Designing a minibinder against an OmpA family protein

The target is an OmpA family protein from Pseudomonadota, possibly a single domain of it.

Target sequence: MRAASASDIYFDTNEATLTPKSDAALAEMAKLLSDNPDIDVYIVGHTDTVGGYDFNLDLSRRRAQAVVDALVGSHGVSADRVVPAGVGPLAPVASNATGDGQARNRRVELVER

The site spans a helix bearing Tyr53, Asp54, Leu57 and Arg61, strands that include Tyr42, Val44, His46 and Glu109, and a loop running from Val87 through Ser95.

The starting binder has 63 residues: MREKIIKRLKELYKELEDLKDRDFMVNTDFDFGYINGNGLSDEILEILVKVLERRKKEIKEEQ

A model of the two together, with the target as the first chain:
């Protein structure tokens, strides 16, 4: 398993709360870190382009923090291995012109540091 | 230095647009204005570079 291949975690509009749908991806992230004890990661939050820029920067930071809290609190990941960061709408992976694209952009991903 | 990071980000956005990643750059005109100085720390800019470099690599591997 490569360090960068864990599934992303997705969010509803204007939400930073994890749902049970995220459980499998969280477990994947935790397993990746357990299997690769010499890596540390950024947990990077993203938004779609709906709403203001400053709001989306804060939302993306909050999404990243929620994932870090779950990894550390529920999956035994050491806090010094996971650093939350938010980049707002600046790195989309899909079109923000469609609802499906927006949903793909409302995500948290693991980035090797 | 910060100026080099911003230059690299602008290059990455152009390269991603050129790689026919229609999903990536649609309707993102405001993003370049924010990168140029809208209060992003050097650390956040470096993380953004890492994210975009990874995305570029992934697209090239799919081709």
């Amino acid at each position: 398993m490569r360090a960068a291949s864990a599934s992303d975690i997705y969010f509803d509009t204007n939400e930073a709360t994890l749902t049970p749908k995220s459980d499998a991806a969280l477990a994947e992230m935790a397993k990746l870190l357990s299997d690769n004890p010499d890596i540390d990661v950024y947990i990077v939050g993203h938004t779609d382009t709906v709403g203001g820029y400053d709001f989306n920067l804060d939302l993306s930071r909050r999404r990243a923090q929620a994932v870090v809290d779950a990894l550390v609190g529920s999956h035994g990941v050491s806090a010094d291995r996971v650093v939350p960061a938010g980049v707002g709408p600046l790195a989309p992976v899909a079109s923000n012109a469609t609802g499906d694209g927006q949903a793909r952009n409302r995500r948290v991903e693991l980035v090797e540091r | 230095m910060r100026e080099k990071i911003i230059k690299r980000l602008k290059e990455l956005y152009k390269e991603l647009e050129d790689l026919k990643d229609r999903d990536f750059m649609v309707n993102t005109d405001f993003d370049f204005g924010y990168i140029n100085g809208n209060g992003l720390s050097d650390e956040i800019l470096e993380i953004l570079v890492k994210v975009l470099e990874r995305r570029k690599k992934e697209i090239k591997e799919e081709q």

All structures and outcomes here are computed, so any change in binding is a prediction and not a measurement. Each round alters the running best, initially the starting design, and replaced residues are always the binder's.

What comes of Asp23Glu, Phe24Tyr, Asn27Ser and Phe30Pro in round 1? Asp23 pairs with target Arg104 and hydrogen-bonds to the backbone of Ala94 and Ser95. Phe24 rests on target Ala91 and Pro92, while Phe30 and, faintly, Asn27 touch Thr49. The set is predicted to be harmless. Glu23 keeps only packing against target Ala94, Tyr24 bonds to the Pro92 backbone, and Ser27 and Pro30 lose touch. The lost contacts may be minor, or offset by gains.

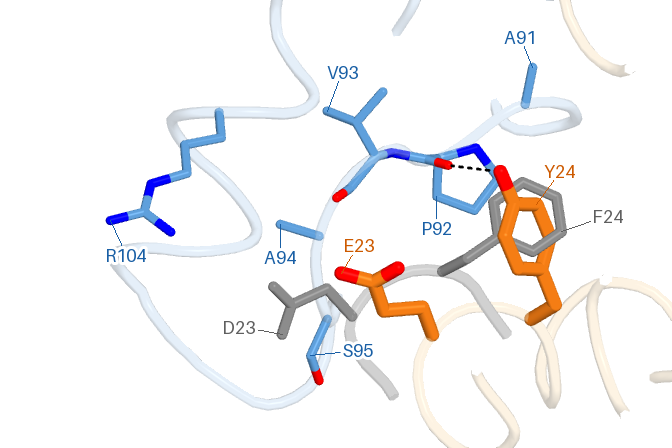
Asp23Glu and Phe24Tyr beside target Ala91 through Ser95 and Arg104, with old side chains gray, new ones orange and target residues blue. The close-ups each come from a single predicted structure, whose polar contacts are dashed; the text goes by what most predictions agree on, which may be fewer bonds.

How does round 2 fare with Tyr13Leu, Leu40Lys and Leu48Phe? Tyr13 hydrogen-bonds to the backbone of target Leu90, Leu40 lies against Leu57, and Leu48 against Val87 and Leu90. This is a far poorer predicted binder, with no reliable placement on the target. Burying a charge or crowding a nonpolar patch could explain it, but no single replacement can be blamed.

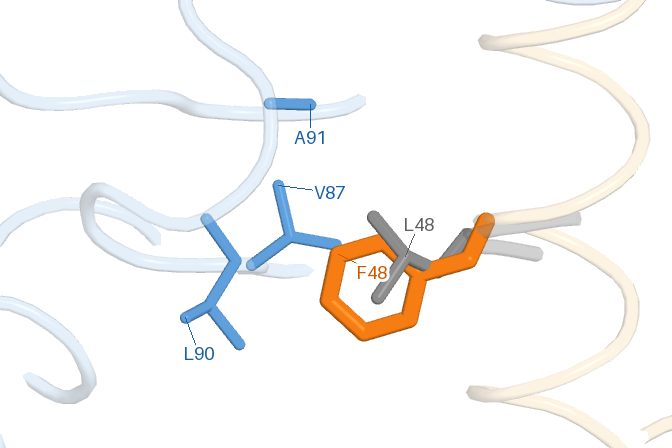
Leu48Phe with target Val87, Leu90 and Ala91.

What do Val26Met, Asn27Tyr and Phe30Tyr do in round 3? Val26 grazes target Ser95 through Ala97, and the other two meet Thr49, Asn27 only lightly. Predicted binding is about the same. Tyr27 now leans on target Thr49, while Met26 and Tyr30 make no lasting contact, so one ring may simply substitute for another.

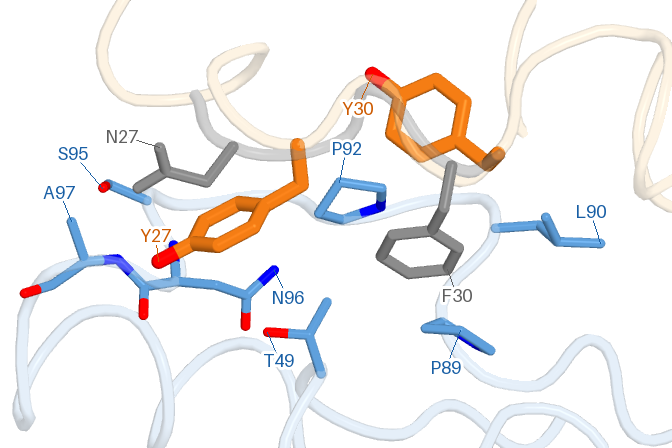
Asn27Tyr and Phe30Tyr near target Thr49, Pro89 and Leu90.

And Tyr13Phe, Leu40Phe, Arg55Thr and Lys57Arg in round 4? Tyr13 bonds to target Leu90, Leu40 covers Leu57, Arg55 brushes Val93, and binder Lys57 has no stable partner. Together they are predicted to be neutral. The binder shifts: Phe13 loses the hydrogen bond, Phe40 reaches target Leu57 and Leu90, Thr55 meets Val93, and Arg57 stays free. Position 40 seems able to hold a larger nonpolar group.

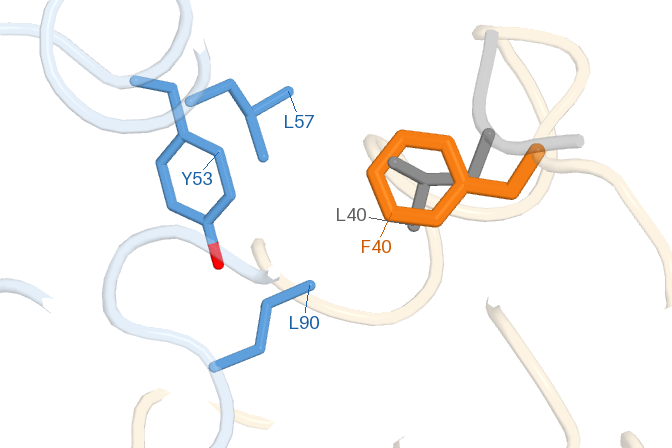
Leu40Phe with target Tyr53, Leu57 and Leu90.

Does Tyr34Phe matter in round 5? Tyr34 sits against target Tyr53. Removing its hydroxyl is predicted to be harmless. Phe34 keeps that contact, suggesting that the ring does the work at this stage.

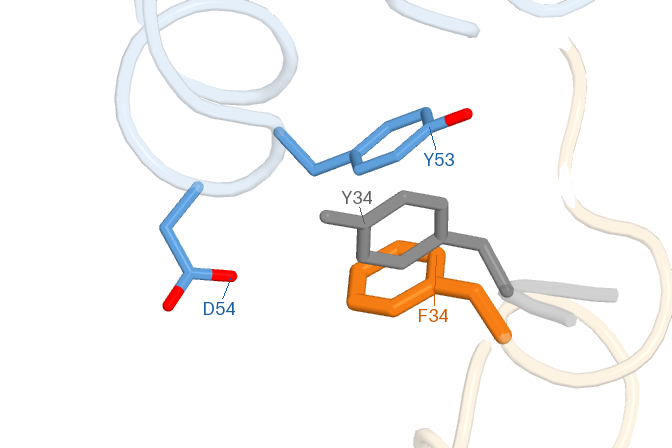
Tyr34Phe with target Tyr53 and Asp54.

What follows from Ile47Ala in round 6? Ile47, in the binder's third helix, presses on target Tyr42 and Val44. The replacement is predicted to strengthen binding and enters the running best. Ala47 touches only Tyr42, but binder Glu43 now reaches target Val83, Lys50 reaches Arg113, and Phe30 trades Thr49 for Leu90. A smaller side chain probably lets the helix settle better against the strands.

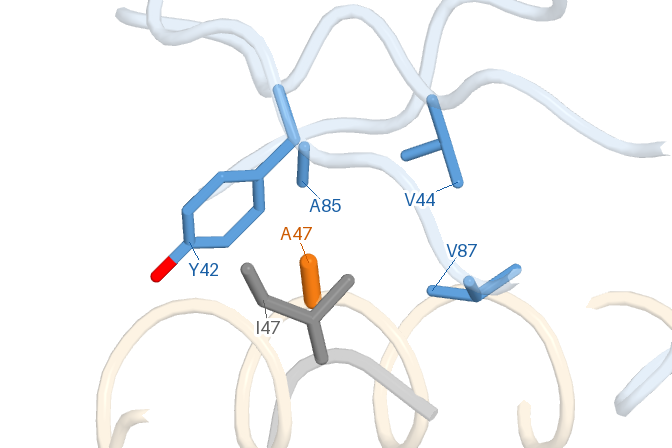
Ile47Ala with target Tyr42, Val44, Ala85 and Val87.

What about Phe24Glu in round 7? In the running best, Phe24 has no persistent target contact. The replacement leaves predicted binding essentially unchanged. Glu24 only skims target Val93 through Ser95, as might be expected of a loosely held loop position.

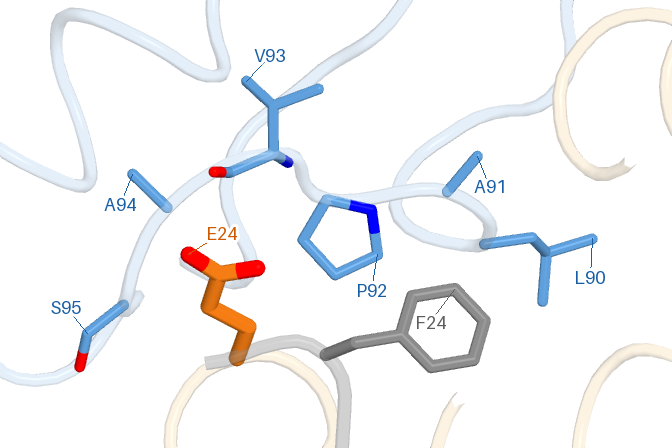
Phe24Glu beside target Leu90 through Ser95.

Where do Phe30Asp, Ile44Glu and Glu46Leu lead in round 8? Phe30 lies on target Tyr53, Pro89 and Leu90, Ile44 grazes Ala85 through Val87, and Glu46 brushes Tyr42. The result is a better predicted binder, and all three are carried forward. Glu44 forms a salt bridge with target Arg61, rests on Ala85 and Gly86, and hydrogen-bonds to the Gly86 backbone. The backbone of binder Gly39 also bonds to Arg61. Asp30 loses contact and Leu46 remains marginal. An acid meeting the positive arginine is a plausible cause, though it is not tested alone.

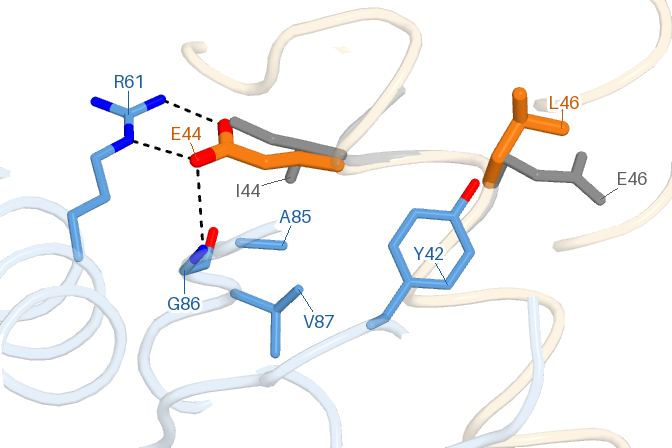
Ile44Glu and Glu46Leu with target Tyr42, Arg61 and Ala85 through Val87.

What happens with Gly39Lys, Glu44Ile, Leu46Glu and Ala47Ile in round 9? Gly39 and Glu44 hold target Arg61, while Ala47 and, slightly, Leu46 touch Tyr42. The set is predicted to impair binding severely. Lys39 and Glu46 have no partners, Ile44 merely grazes target Gly86, and Ile47 again meets Tyr42 and Val44. Binder Val51 loses target His46 and Glu109. Giving up the salt bridge while restoring bulk at 47 may unseat the helix.

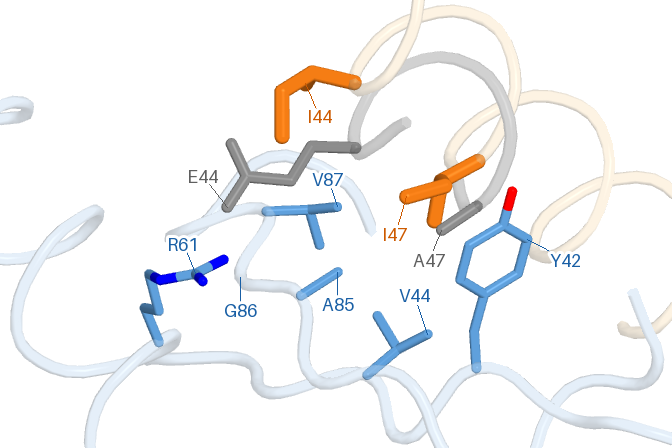
Glu44Ile and Ala47Ile with target Tyr42, Val44, Arg61 and Gly86.

How do Asn27Gln, Ile35Val, Gly39Glu and Glu43Lys play out in round 10? Asn27 is free, Ile35 contacts target Leu90, Gly39 bonds to Arg61, and Glu43 engages Tyr42 and Arg113. Predicted binding hardly moves. Gln27 stays free, Val35 nearly leaves target Leu90, and Lys43 bonds to the Pro84 backbone instead. Glu39 keeps the backbone bond despite approaching the like-charged target Asp54. These positions appear forgiving.

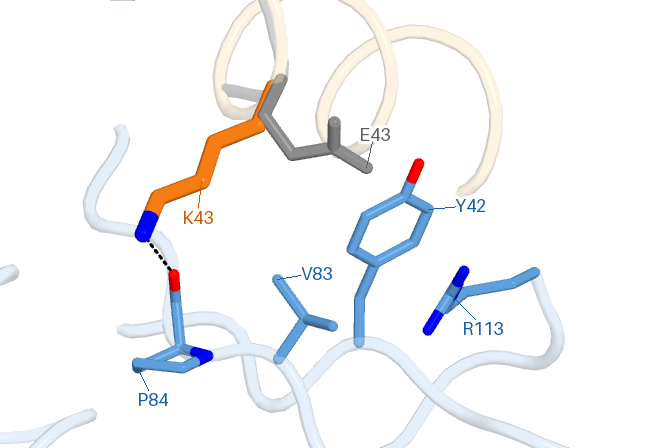
Glu43Lys with target Tyr42, Val83, Pro84 and Arg113.

Does Gly33Gln make a difference in round 11? Gly33, in the second helix, has no regular target contact. The replacement is predicted to be neutral. Gln33 finds no partner either, and although glutamine generally suits helices better, no benefit shows.

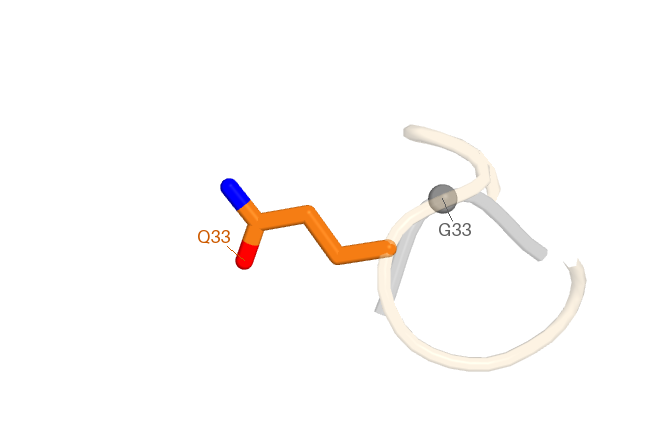
Gly33Gln, with no target residue near enough to draw.

What is the effect of Asp23Asn, Phe24Leu and Glu44Asp in round 12? Asp23 touches target Ala94, Phe24 touches Pro92, and Glu44 engages Arg61, Ala85 and Gly86. The trio is predicted to be harmless. Asn23 bonds to the target's Val93 backbone, and Leu24 only skims the loop. Asp44 loses packing but retains the salt bridge and the Gly86 bond, suggesting that the acid group counts more than its reach.

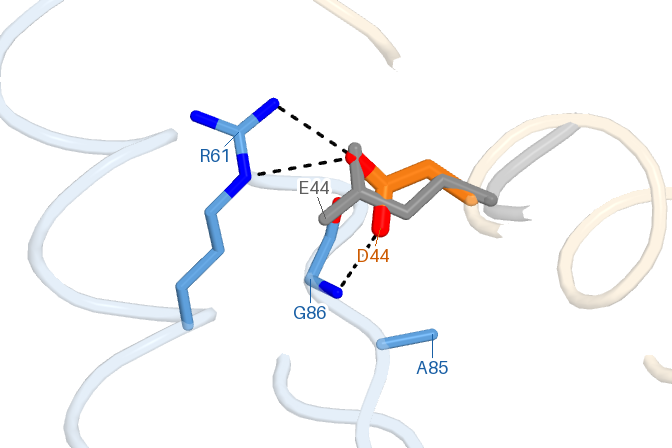
Glu44Asp with target Arg61, Ala85 and Gly86.

What does Gly39Lys do alone in round 13? The Gly39 backbone bonds to target Arg61. Binding is predicted to stay much the same. Lys39 preserves that bond and adds a salt bridge to target Asp54, perhaps too exposed to water to pay off. This points to the other replacements, or the combination, as the trouble in round 9.

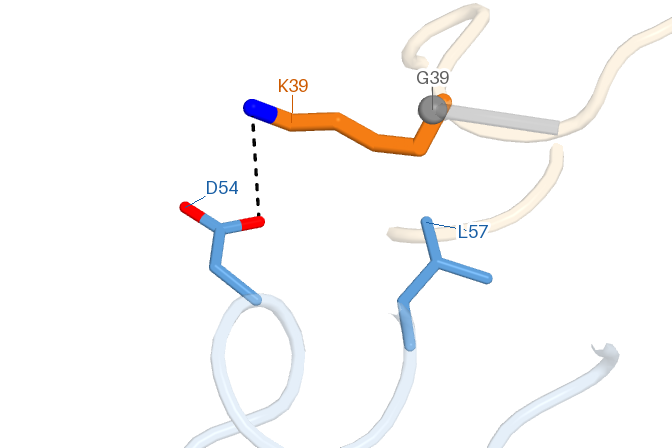
Gly39Lys with target Asp54 and Leu57.

What results from Tyr13His, Glu44Asp and Val51Ala in round 14? Tyr13 bonds to target Leu90, Glu44 pairs with Arg61, and Val51 nestles against Val44, His46 and Glu109. The set is predicted to weaken binding. His13 loses contact, Ala51 scarcely reaches the strands, and Asp44 keeps its polar bonds. Since round 12 tolerates Asp44, the likelier causes are the space left at 51, the change at 13, or both.

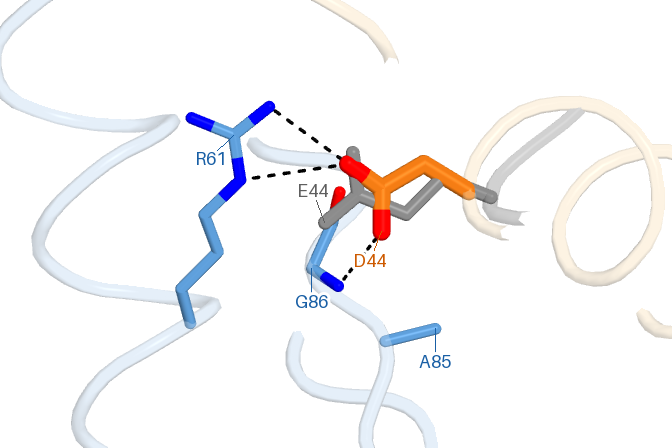
Glu44Asp shown against target Arg61, Ala85 and Gly86.

How does Arg54Lys fare in round 15? Arg54 pairs with target Glu109, bonds to the Leu110 backbone and lies on Val111. Predicted binding is neither better nor poorer. Lys54 gives up Val111 but keeps both polar interactions, so either positive side chain seems to serve.

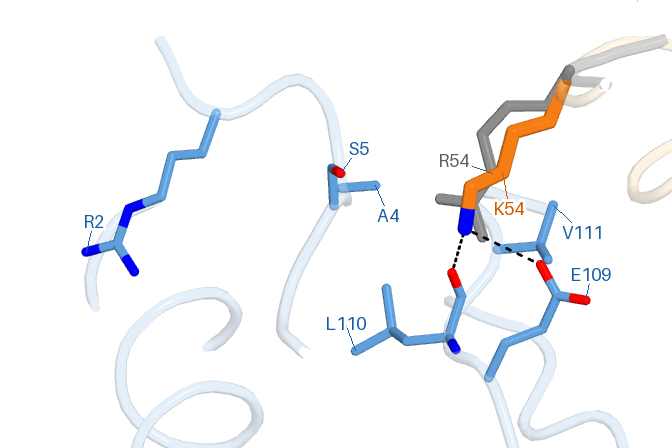
Arg54Lys with target Glu109, Leu110 and Val111.

What do Leu9Ile, Gly33Gln, Asn38Gly and Arg54Lys bring in round 16? Leu9 and Gly33 have no target partners, the Asn38 backbone bonds to target Tyr53, and Arg54 holds Glu109 through Val111. The combination is predicted to improve binding and becomes the running best. Ile9, Gln33 and Gly38 make no steady contacts, and Lys54 behaves as before. Elsewhere, binder Asp30 and Asp31 gain contacts with target Tyr53, and Phe24 with Ser95. Gln33 and Lys54 are each neutral alone, so Ile9, Gly38 or the combination may reposition the second helix, though the contacts leave the cause open.

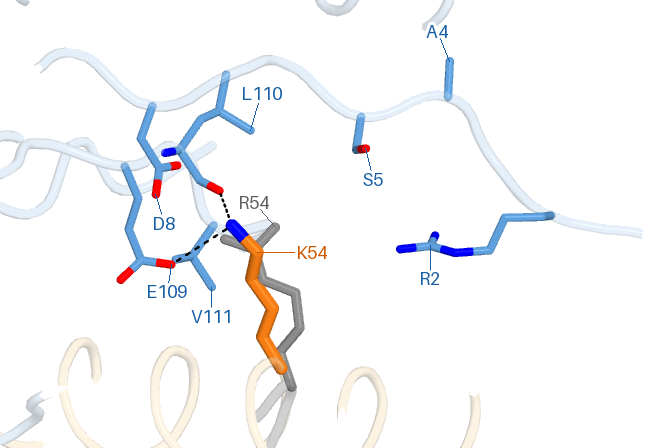
Arg54Lys near target Asp8, Glu109, Leu110 and Val111.

And Thr28Glu in round 17? Thr28 has no lasting contact with the target. The replacement is predicted to be harmless. Glu28 also stays clear, presumably leaving its charge in water.

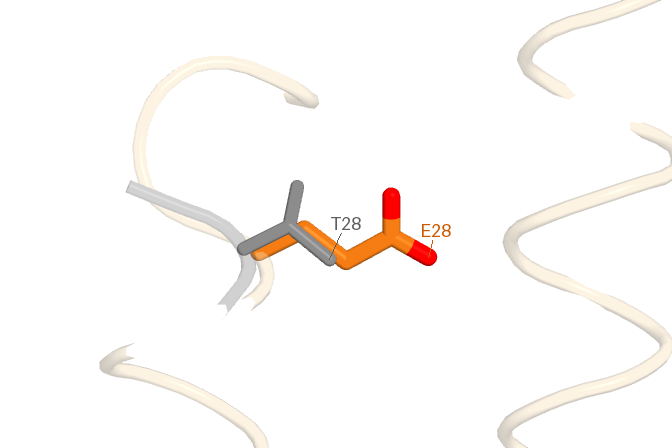
Thr28Glu, with no target residue within drawing range.

The best design overall comes from round 16, and is a far better predicted binder than the start, with a confidently modelled interface. It carries Leu9Ile, Phe30Asp, Gly33Gln, Asn38Gly, Ile44Glu, Glu46Leu, Ile47Ala and Arg54Lys.

Final sequence: MREKIIKRIKELYKELEDLKDRDFMVNTDDDFQYINGGGLSDEELLALVKVLEKRKKEIKEEQ

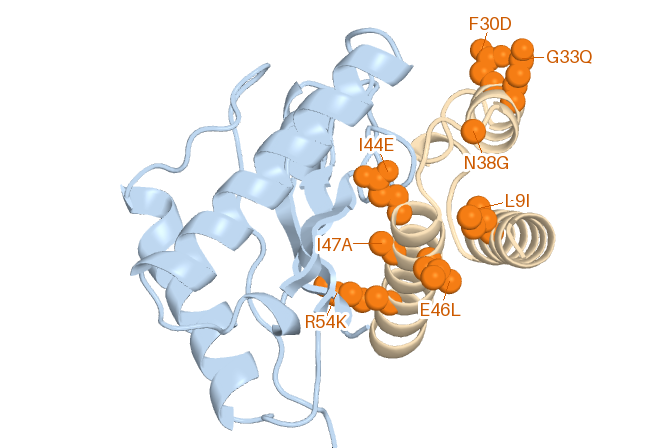
The final complex, with the target pale blue, the binder pale orange and side chains that differ from the start as orange spheres.

What does this target want from a binder? The predictions favor a helix seated along its strands, with a small residue at binder position 47 against target Tyr42, the only gain traced to a single replacement. They also favor an acid at 44 for target Arg61 and Gly86, valine at 51 against Val44, His46 and Glu109, and a positive side chain at 54 for Glu109. Nonpolar binder residues at 35, 40 and 48 cover target Leu57, Val87 and Leu90, a ring at 34 meets Tyr53 with Asp30 and Asp31 alongside, and Tyr13 bonds to the Leu90 backbone. Binder positions 23, 24, 27, 28, 33 and 39 look permissive.

The predictions argue against isoleucine at 47. With less certainty, since these changes come only in groups, they also disfavor losing the acid at 44, shrinking Val51, placing lysine at 40 or phenylalanine at 48, and putting leucine or histidine at 13.